The target is the peptidase S7 domain of the dengue virus type 3 genome polyprotein, a serine protease that helps cut the polyprotein into working parts.

Target sequence: SGVLWDVPSPPETQKAELEEGVYRIKQQGIFGKTQVGVGVQKEGVFHTMWHVTRGAVLTHNGKRLEPNWASVKKDLISYGGGWRLSAQWQKGEEVQVIAVEPGKNPKNFQTTPGTFQTTTGEIGAIALDFKPGTSGSPIINREGKVVGLYGNGVVTKNGGYVSGIAQTNAEPDGPTPE

The starting design is an 82-residue minibinder: MKNPEDLTPEEHQIIENAVKEALEKIMDENNVDQVEIMHMYEGDELRVIVTLPDGREKEIRIRYDSKKKKLKVKVEDYDAKR

Predicted structure:
Amino acid sequence: SGVLWDVPSPPETQKAELEEGVYRIKQQGIFGKTQVGVGVQKEGVFHTMWHVTRGAVLTHNGKRLEPNWASVKKDLISYGGGWRLSAQWQKGEEVQVIAVEPGKNPKNFQTTPGTFQTTTGEIGAIALDFKPGTSGSPIINREGKVVGLYGNGVVTKNGGYVSGIAQTNAEPDGPTPE
Amino acid sequence: MKNPEDLTPEEHQIIENAVKEALEKIMDENNVDQVEIMHMYEGDELRVIVTLPDGREKEIRIRYDSKKKKLKVKVEDYDAKR
């Protein structure tokens, strides 16, 4: 099934192409649309986390967006081109999470990520726990550049939850942007 | 069966508790101290993809029917194609 698309900026009656910004990703179910994730449009390319869409085609105003690059290991996917989010989180750097939770207005949360060990290595770690469907929300540095996406987490036996930063600047493992 | 955006804080807590219990069970059964997770809704069903330290993946599926006050929880091995 495809993932339905919605525009998060002020209402605009008809858009033929996506403008840069942050978008909610919604899926049509039996009882209406459900936000399944969030994504970032930049330089003609739409970016989100792999687990949000699992490679499904997206639509916007009846037009198809097809996946172009993905890394299941990094939990990242882009549509309409290769990955364009090139900034890198630096240890100790303060960031803001632009949290786009289902049913809520976007909110910025400022934090300095720690680090945490995962099955795929050490990642930047944010101790903020947002509702499901927030995955793909951008994490930005002081310059306003996306350094990661919110969405992977680690749960421990003592009940702690830590969301990782899906780093966007690791060695490319897909096609270059078009 | 409600849109997740329409769930009350109490209903969200019921679901979160069920996820916590399922995760604790998975960790206990596999003798591990932590797991990686990803959350997503698919319609009215919450899916939690759980990655064990050895790379095996499991999926917790939770559906809460607020009219019937029924919680259905299923845990199974996860195939990334699903």

The site runs along the target strand from Gly153 to Thr156, which pairs with the binder's first strand. Around it lie the target's Phe116 and Thr119, its His51 and Arg54, and loops bearing Phe31, Pro102, Pro132 and Lys157. All structures and binding effects described here are computed, not measured. Each variant is built on the best design so far, called the template, and every change is made in the binder.

Q: Suppose I introduce Met38Arg and Met40Tyr in the first strand, where both methionines rest against the target's His51. What happens to binding?

A: Predicted binding increases, and this variant becomes the template. Both new residues keep the His51 contact, while Tyr40 also lies against the target's Arg54 and hydrogen-bonds to it. A broad ring with a polar tip plausibly suits that surface, though this variant cannot divide the credit.

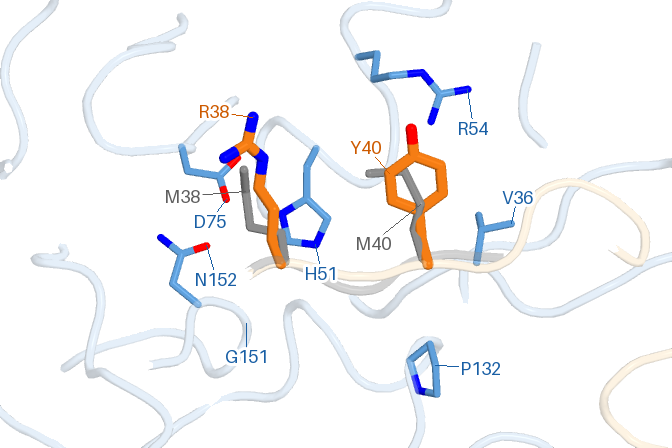
Met38Arg and Met40Tyr, with old side chains in gray, new ones in orange, and target residues including His51, Arg54 and Asp75 in blue. These views use one predicted model apiece and draw its polar contacts as dashes; the discussion ignores those that don't recur across predictions.

Q: Binder Gln34, in the first strand, touches the target's Val154 and Thr156, while loop residue Asp44 grazes the target's Phe31. Would you expect Gln34Glu with Asp44Gly to destabilise the complex?

A: Yes, the complex is predicted to be destabilised, so the template stands. Glu34 keeps the same partners, Gly44 has no lasting contact, and binder Glu36 loses contacts with the target's Thr118 and Thr119 backbone. A charge beside valine or a looser loop could be responsible.

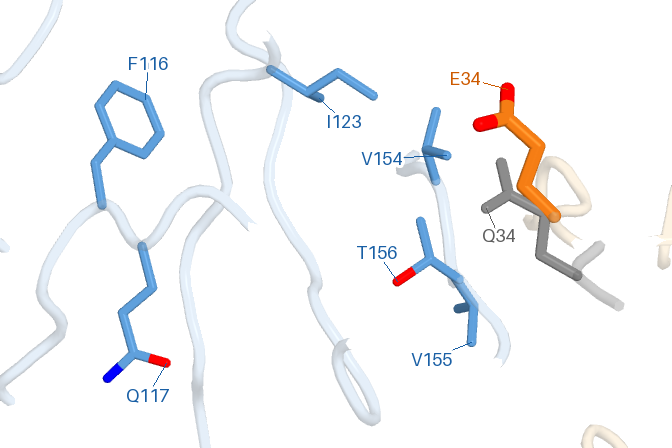
Gln34Glu beside target Phe116, Val154 and Thr156.

Q: Binder His12, in the first helix, brushes the target's Lys131. In the first strand, Gln34 meets target Val154 and Thr156, and His39 meets target Pro132. Could you tell me whether His12Glu, Gln34His and His39Gln together improve affinity?

A: Yes, predicted affinity improves, and all three enter the template. Glu12 forms a salt bridge with Lys131, His34 adds the target's Phe116 to its partners, and Gln39 stays on Pro132. Charge pairing and ring packing are both possible contributors, but neither is isolated here.

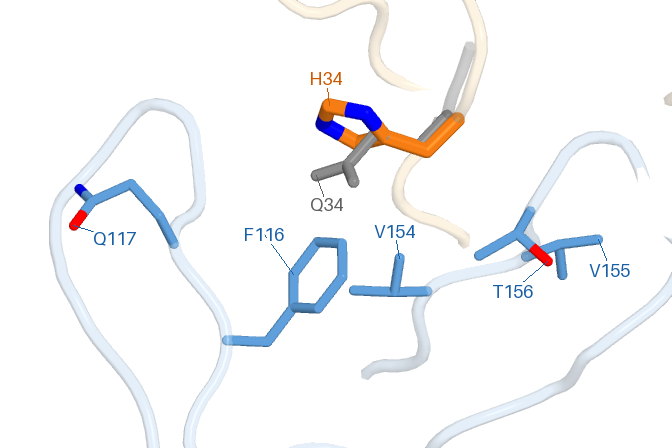
Gln34His with target Phe116, Val154 and Thr156.

Q: Rate Gln39Tyr, which replaces the strand glutamine lying on the target's Pro132: helps, hurts, or neutral?

A: It hurts predicted binding, and Gln39 stays. The tyrosine keeps Pro132 and hydrogen-bonds to the target's Asp129 and Phe130 backbone. However, binder Tyr40 leaves target His51, and binder Asn3 loses its bond to target Thr34. Fitting the larger ring may cost more elsewhere than it earns locally.

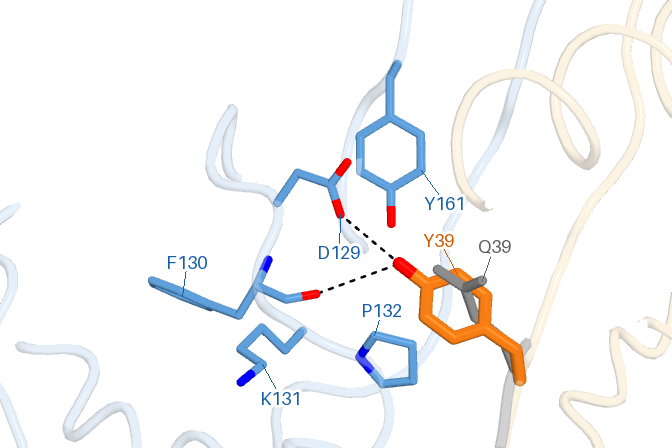
Gln39Tyr among target Asp129, Phe130 and Pro132.

Q: Binder loop residue Val32 just reaches the target's Lys157, and binder His34 sits against target Phe116, Val154 and Thr156. If I introduce Val32Trp and His34Met, what happens to binding?

A: Modelled binding decreases, so neither change is kept. Trp32 makes little more contact despite its bulk, Met34 misses Phe116, and the salt bridge from binder Asp28 to Lys157 disappears. Either loss might contribute.

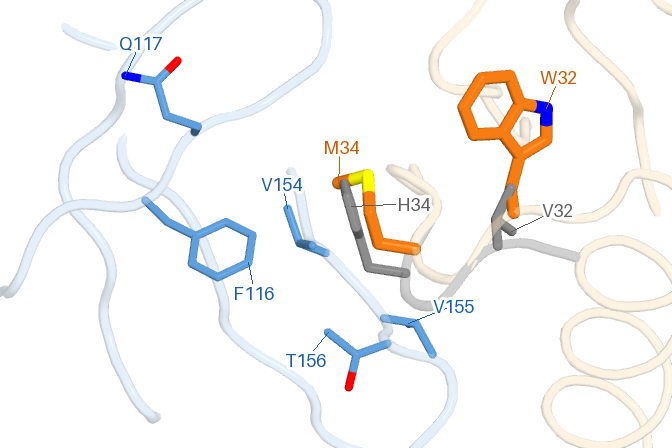
His34Met and Val32Trp, shown with target Phe116, Val154 and Thr156.

Q: In the binder's opening loop, Asn3 hydrogen-bonds to the target's Thr34 and Lys33 backbone. Its first-strand Ile37 covers target Gly153 and Val155, and its second-strand Leu52 skims target Thr119. Would you expect Asn3Val, Ile37Ala and Leu52Tyr to destabilise the complex?

A: Yes, the computed complex is less stable, and the template is unchanged. Val3 trades the hydrogen bonds for contact with target Phe31 and Gly32, while Tyr52 remains peripheral. Ala37 keeps its backbone bond to Gly153 but loses the packing, which suggests that strand pairing benefits from a substantial side chain above it.

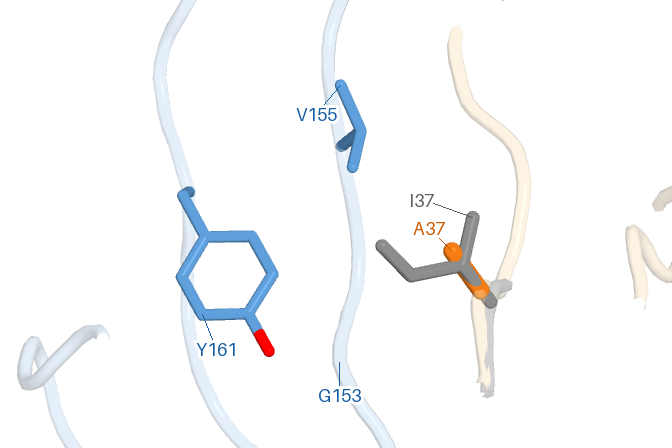
Ile37Ala opposite target Gly153, Val155 and Tyr161.

Q: Binder Asn3 bonds to target Lys33 and Thr34, helix residue Asp28 pairs with target Lys157, and strand residue Arg38 leans on target His51. Could you say whether Asn3Phe, Asp28Lys and Arg38Gly improve affinity?

A: No, predicted affinity drops sharply, and the variant is discarded. The binder cannot be placed reliably, so there are no new contacts to interpret. On chemical grounds, phenylalanine cannot make the asparagine's side-chain bonds, lysine could repel Lys157, and glycine could weaken the strand.

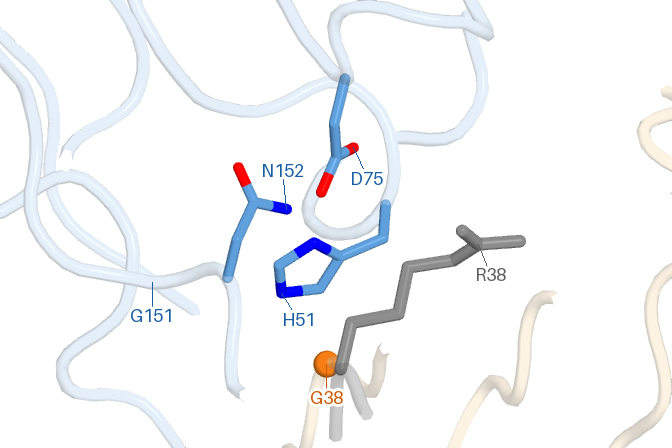
Arg38Gly with target His51, Asp75 and Asn152.

Q: In the first strand, Glu36 touches the target's Thr118 and hydrogen-bonds to its Thr119, while Arg38 contacts target His51. Rate Glu36Arg with Arg38Pro: helps, hurts, or neutral?

A: The pair hurts predicted binding badly and is dropped. Arg36 bonds to target Asn152 and Pro38 still meets His51, but the binder shifts and its Asn3 loses its hydrogen bonds. Proline lacks a backbone NH and fits strands poorly, making it a reasonable suspect, though the charge reversal may also matter.

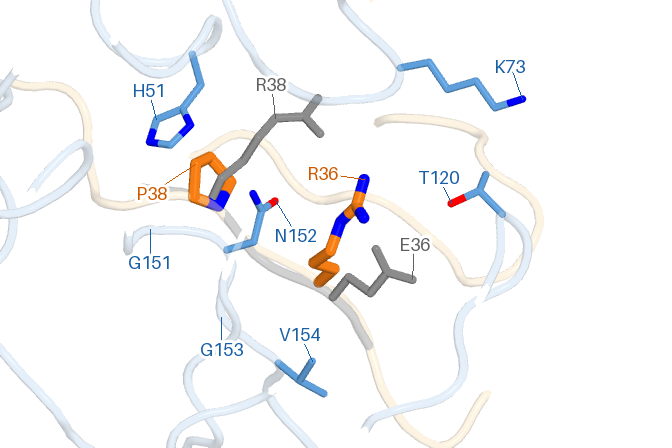
Glu36Arg and Arg38Pro near target His51, Asn152 and Val154.

Q: Binder Asn3 bonds to target Lys33 and Thr34, and its loop neighbour Glu5 bonds to the target's Gln35 backbone and touches its Pro102. Binder His34 contacts target Phe116, Val154 and Thr156. Suppose I introduce Asn3Ser, Glu5Asp and His34Ala. What happens to binding?

A: Predicted binding decreases slightly, so the template holds. Ser3 retains the Thr34 bond, Asp5 retains the Gln35 bond but touches Thr34 in place of Pro102, and Ala34 reaches only Thr156. The shorter residues preserve part of each interaction, which may keep the cost small.

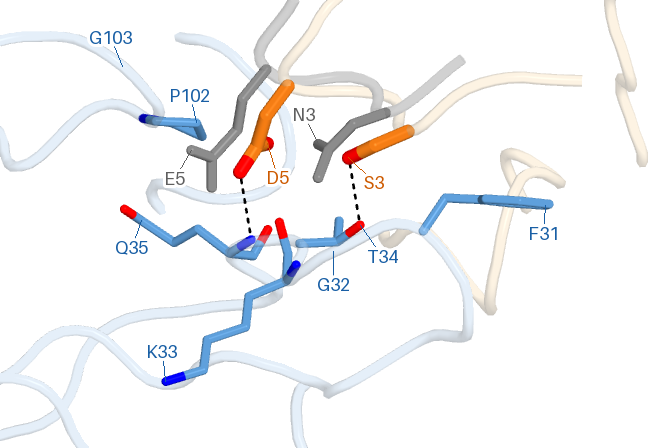
Glu5Asp and Asn3Ser alongside target Lys33, Thr34, Gln35 and Pro102.

Q: Would you expect Asn3Leu, Leu23Ile and Tyr40Ile to destabilise the complex? The loop asparagine bonds to target Lys33 and Thr34, the helix leucine rests on target Val155, and the strand tyrosine spans target His51 and Arg54.

A: Yes, destabilisation is predicted, and none is carried forward. Leu3 exchanges the hydrogen bonds for contact with target Phe31, and Ile40 turns to target Val36 and Val52. Ile23 keeps Val155, so the other two changes seem the likelier causes.

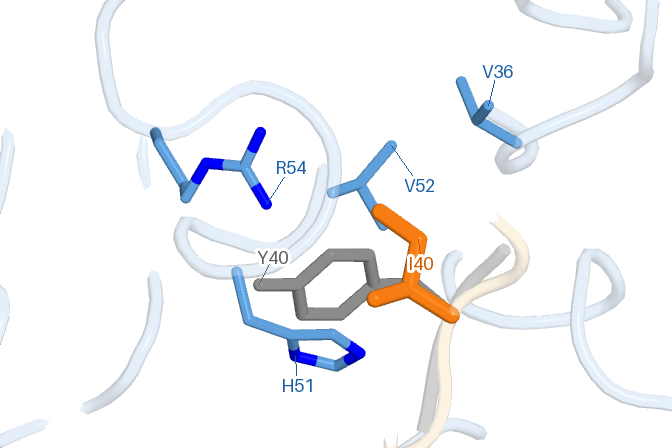
Tyr40Ile amid target Val36, His51, Val52 and Arg54.

Q: In the binder's loops, Pro4 touches the target's Thr34, and Asp33 pairs backbone to backbone with the target's Lys157. Could you tell me whether Pro4Asn with Asp33Tyr improves affinity?

A: No, computed affinity drops, leaving the template as it is. Asn4 adds contact with target Pro102 and bonds to the target's Gln35 backbone, while Tyr33 keeps the pairing and lies along Lys157. Yet binder Asn3 and Glu5 lose their bonds to Thr34 and Gln35 respectively. Proline's rigidity may help position those neighbours.

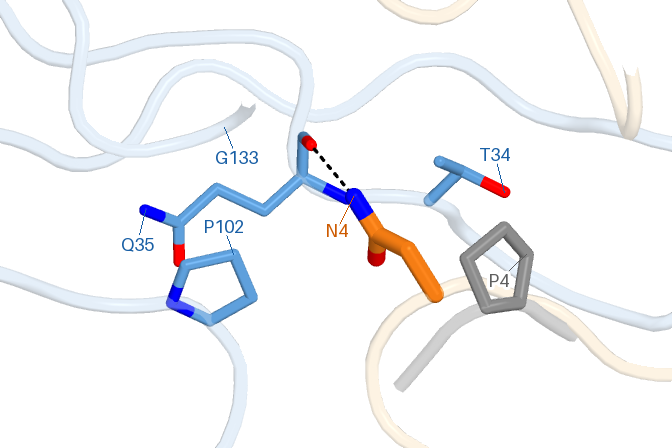
Pro4Asn next to target Thr34, Gln35 and Pro102.

Q: Rate Glu12Gln, at the helix glutamate that forms a salt bridge with the target's Lys131: helps, hurts, or neutral?

A: It is about neutral in the prediction, and the template keeps Glu12. Gln12 only grazes Lys131, so the salt bridge appears to contribute little, perhaps because water competes for these charges.

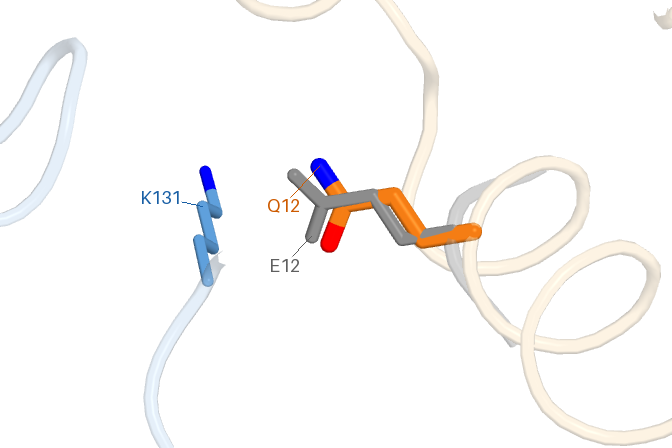
Glu12Gln facing target Lys131.

Q: Suppose I introduce Glu12Asp, shortening that same partner of target Lys131. What happens to binding?

A: Predicted binding stays roughly put, and Glu12 again remains. Asp12 preserves the salt bridge. With glutamate, aspartate and glutamine faring alike, this position seems tolerant of modest differences in length and charge.

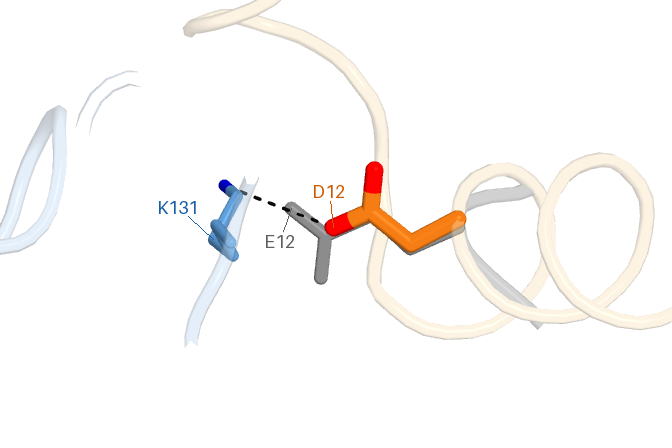
Glu12Asp facing target Lys131.

Q: Binder Glu36, in the first strand, touches the target's Thr118 and hydrogen-bonds to the side chain and backbone of its Thr119. Would you expect Glu36Leu to destabilise the complex?

A: No, the complex is predicted to be stabilised, and Leu36 joins the template. It settles against the target's Val154, while the backbone of binder Pro53 picks up a bond to Thr119. Leucine probably gains nonpolar contact while avoiding the cost of stripping water from a carboxylate.

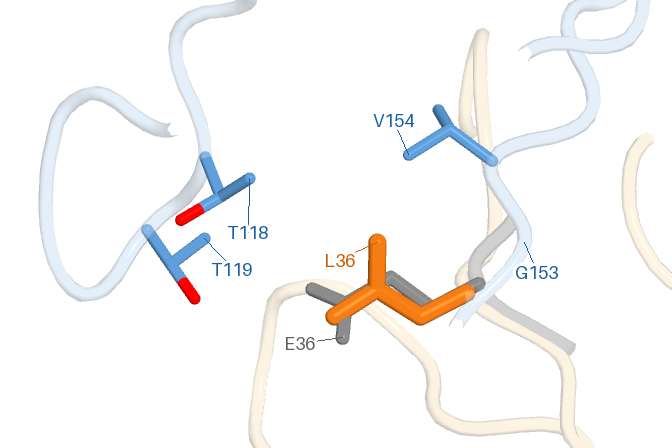
Glu36Leu with target Thr118, Thr119 and Val154.

Q: In the binder's loops, Glu5 bonds to the target's Gln35 backbone and touches its Pro102, while Pro53 makes that backbone bond to target Thr119. Would you kindly tell me whether Glu5Phe with Pro53Ser improves affinity?

A: No, predicted affinity drops steeply, and both are rejected. Phe5 lies against target Thr34, Gln35 and Pro102 without the hydrogen bond, and Ser53 scarcely reaches Thr119. Binder Asn3 and Pro4 also lose their hold on Thr34, suggesting that the opening loop is displaced, though either change could contribute.

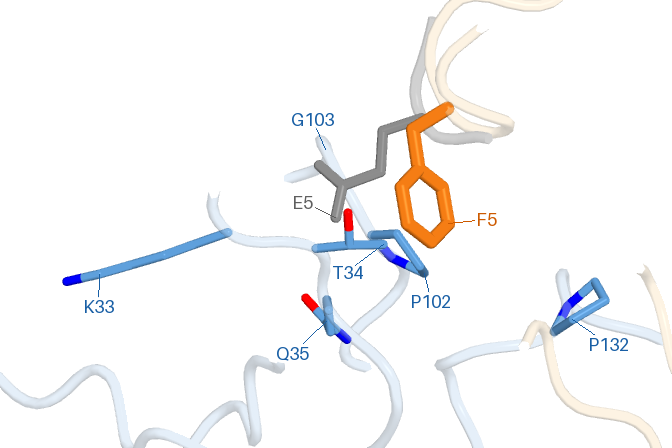
Glu5Phe beside target Thr34, Gln35 and Pro102.

Q: Rate Tyr40Met, which restores the starting residue where the strand tyrosine spans target His51 and Arg54: helps, hurts, or neutral?

A: It hurts modelled binding, so Tyr40 stays. Met40 touches His51 but not Arg54. Farther away, binder Ile37 leaves target Tyr161, and binder Asp33 and Pro53 lose their backbone bonds to the target. This lone change supports a role for the tyrosine, whose ring may steady the whole strand.

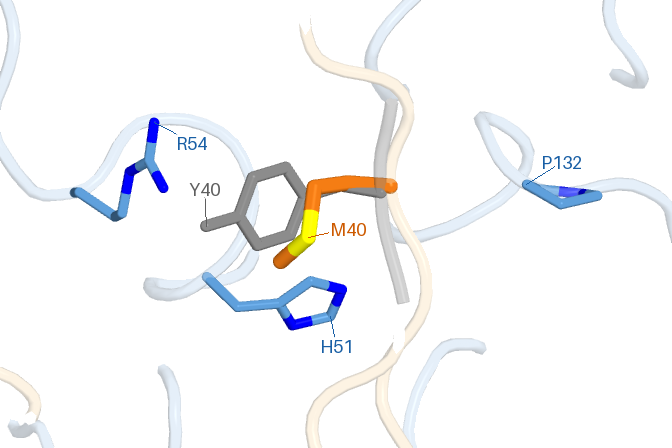
Tyr40Met with target His51, Arg54 and Pro132.

Q: Binder loop residue Val32 skims target Lys157, Tyr40 covers target His51 and Arg54, and the binder's terminal Arg82 has no lasting contact. If I introduce Val32His, Tyr40Met and Arg82Asp, what happens to binding?

A: Expected binding decreases, and the template is retained. His32 remains marginal, Asp82 finds no steady partner, and Met40 again misses Arg54. Given the previous variant, losing the tyrosine could be explanation enough.

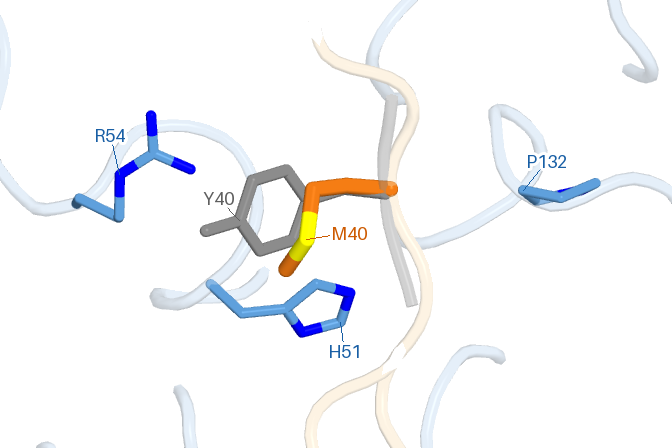
Tyr40Met in this variant, near target His51, Arg54 and Pro132.

Q: Would you expect Arg38Glu, which reverses the charge of the strand residue resting on the target's His51, to destabilise the complex?

A: Yes, the modelled complex is destabilised, and Arg38 is kept. Glu38 still touches His51 but brings a negative charge close to the target's Asp75, and binder Tyr40 loses contact with target His51 and Arg54. Repulsion is the likely cause.

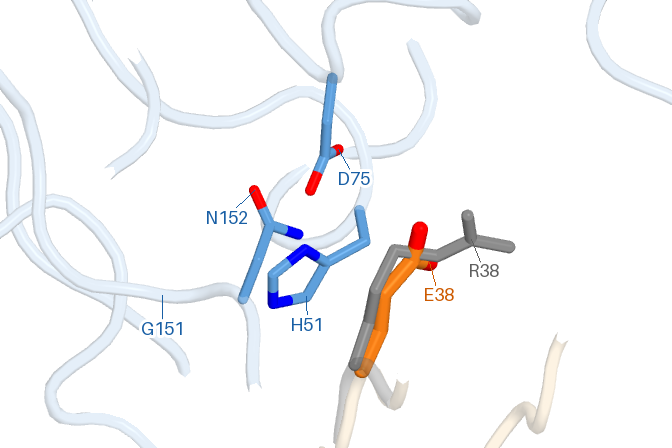
Arg38Glu near target His51 and Asp75.

The best design overall is the Glu36Leu variant, which also carries His12Glu, Gln34His, Met38Arg, His39Gln and Met40Tyr. It is predicted to bind far better than the starting design, with moderate confidence in the modelled interface.

Final sequence: MKNPEDLTPEEEQIIENAVKEALEKIMDENNVDHVLIRQYYEGDELRVIVTLPDGREKEIRIRYDSKKKKLKVKVEDYDAKR

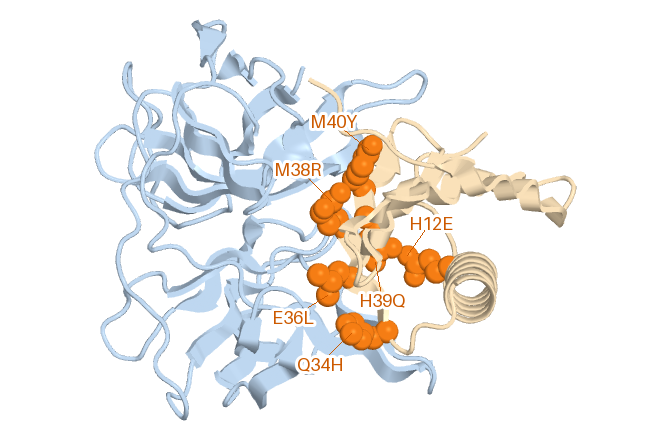
The whole final complex, with the target pale blue, the binder pale orange, and side chains that differ from the start as orange spheres.

The predictions favor a binder whose backbone at positions 33, 35 and 37 pairs with the target's Lys157, Val155 and Gly153. Along that stretch, single changes support nonpolar leucine at 36 against target Val154, arginine over glutamate at 38 near target His51 and Asp75, glutamine over bulky tyrosine at 39 on target Pro132, and tyrosine at 40 across target His51 and Arg54.

Evidence from combined changes is less certain, but it favors histidine at binder position 34 beside target Phe116, a large nonpolar residue at 37, and an opening loop that keeps Asn3, Pro4 and Glu5 against target residues 33 to 35. Binder position 12 accepts either acid or glutamine. The same combined evidence argues against glycine or proline at 38, a positive charge facing target Lys157, and greasy replacements for the opening loop's hydrogen-bonding residues.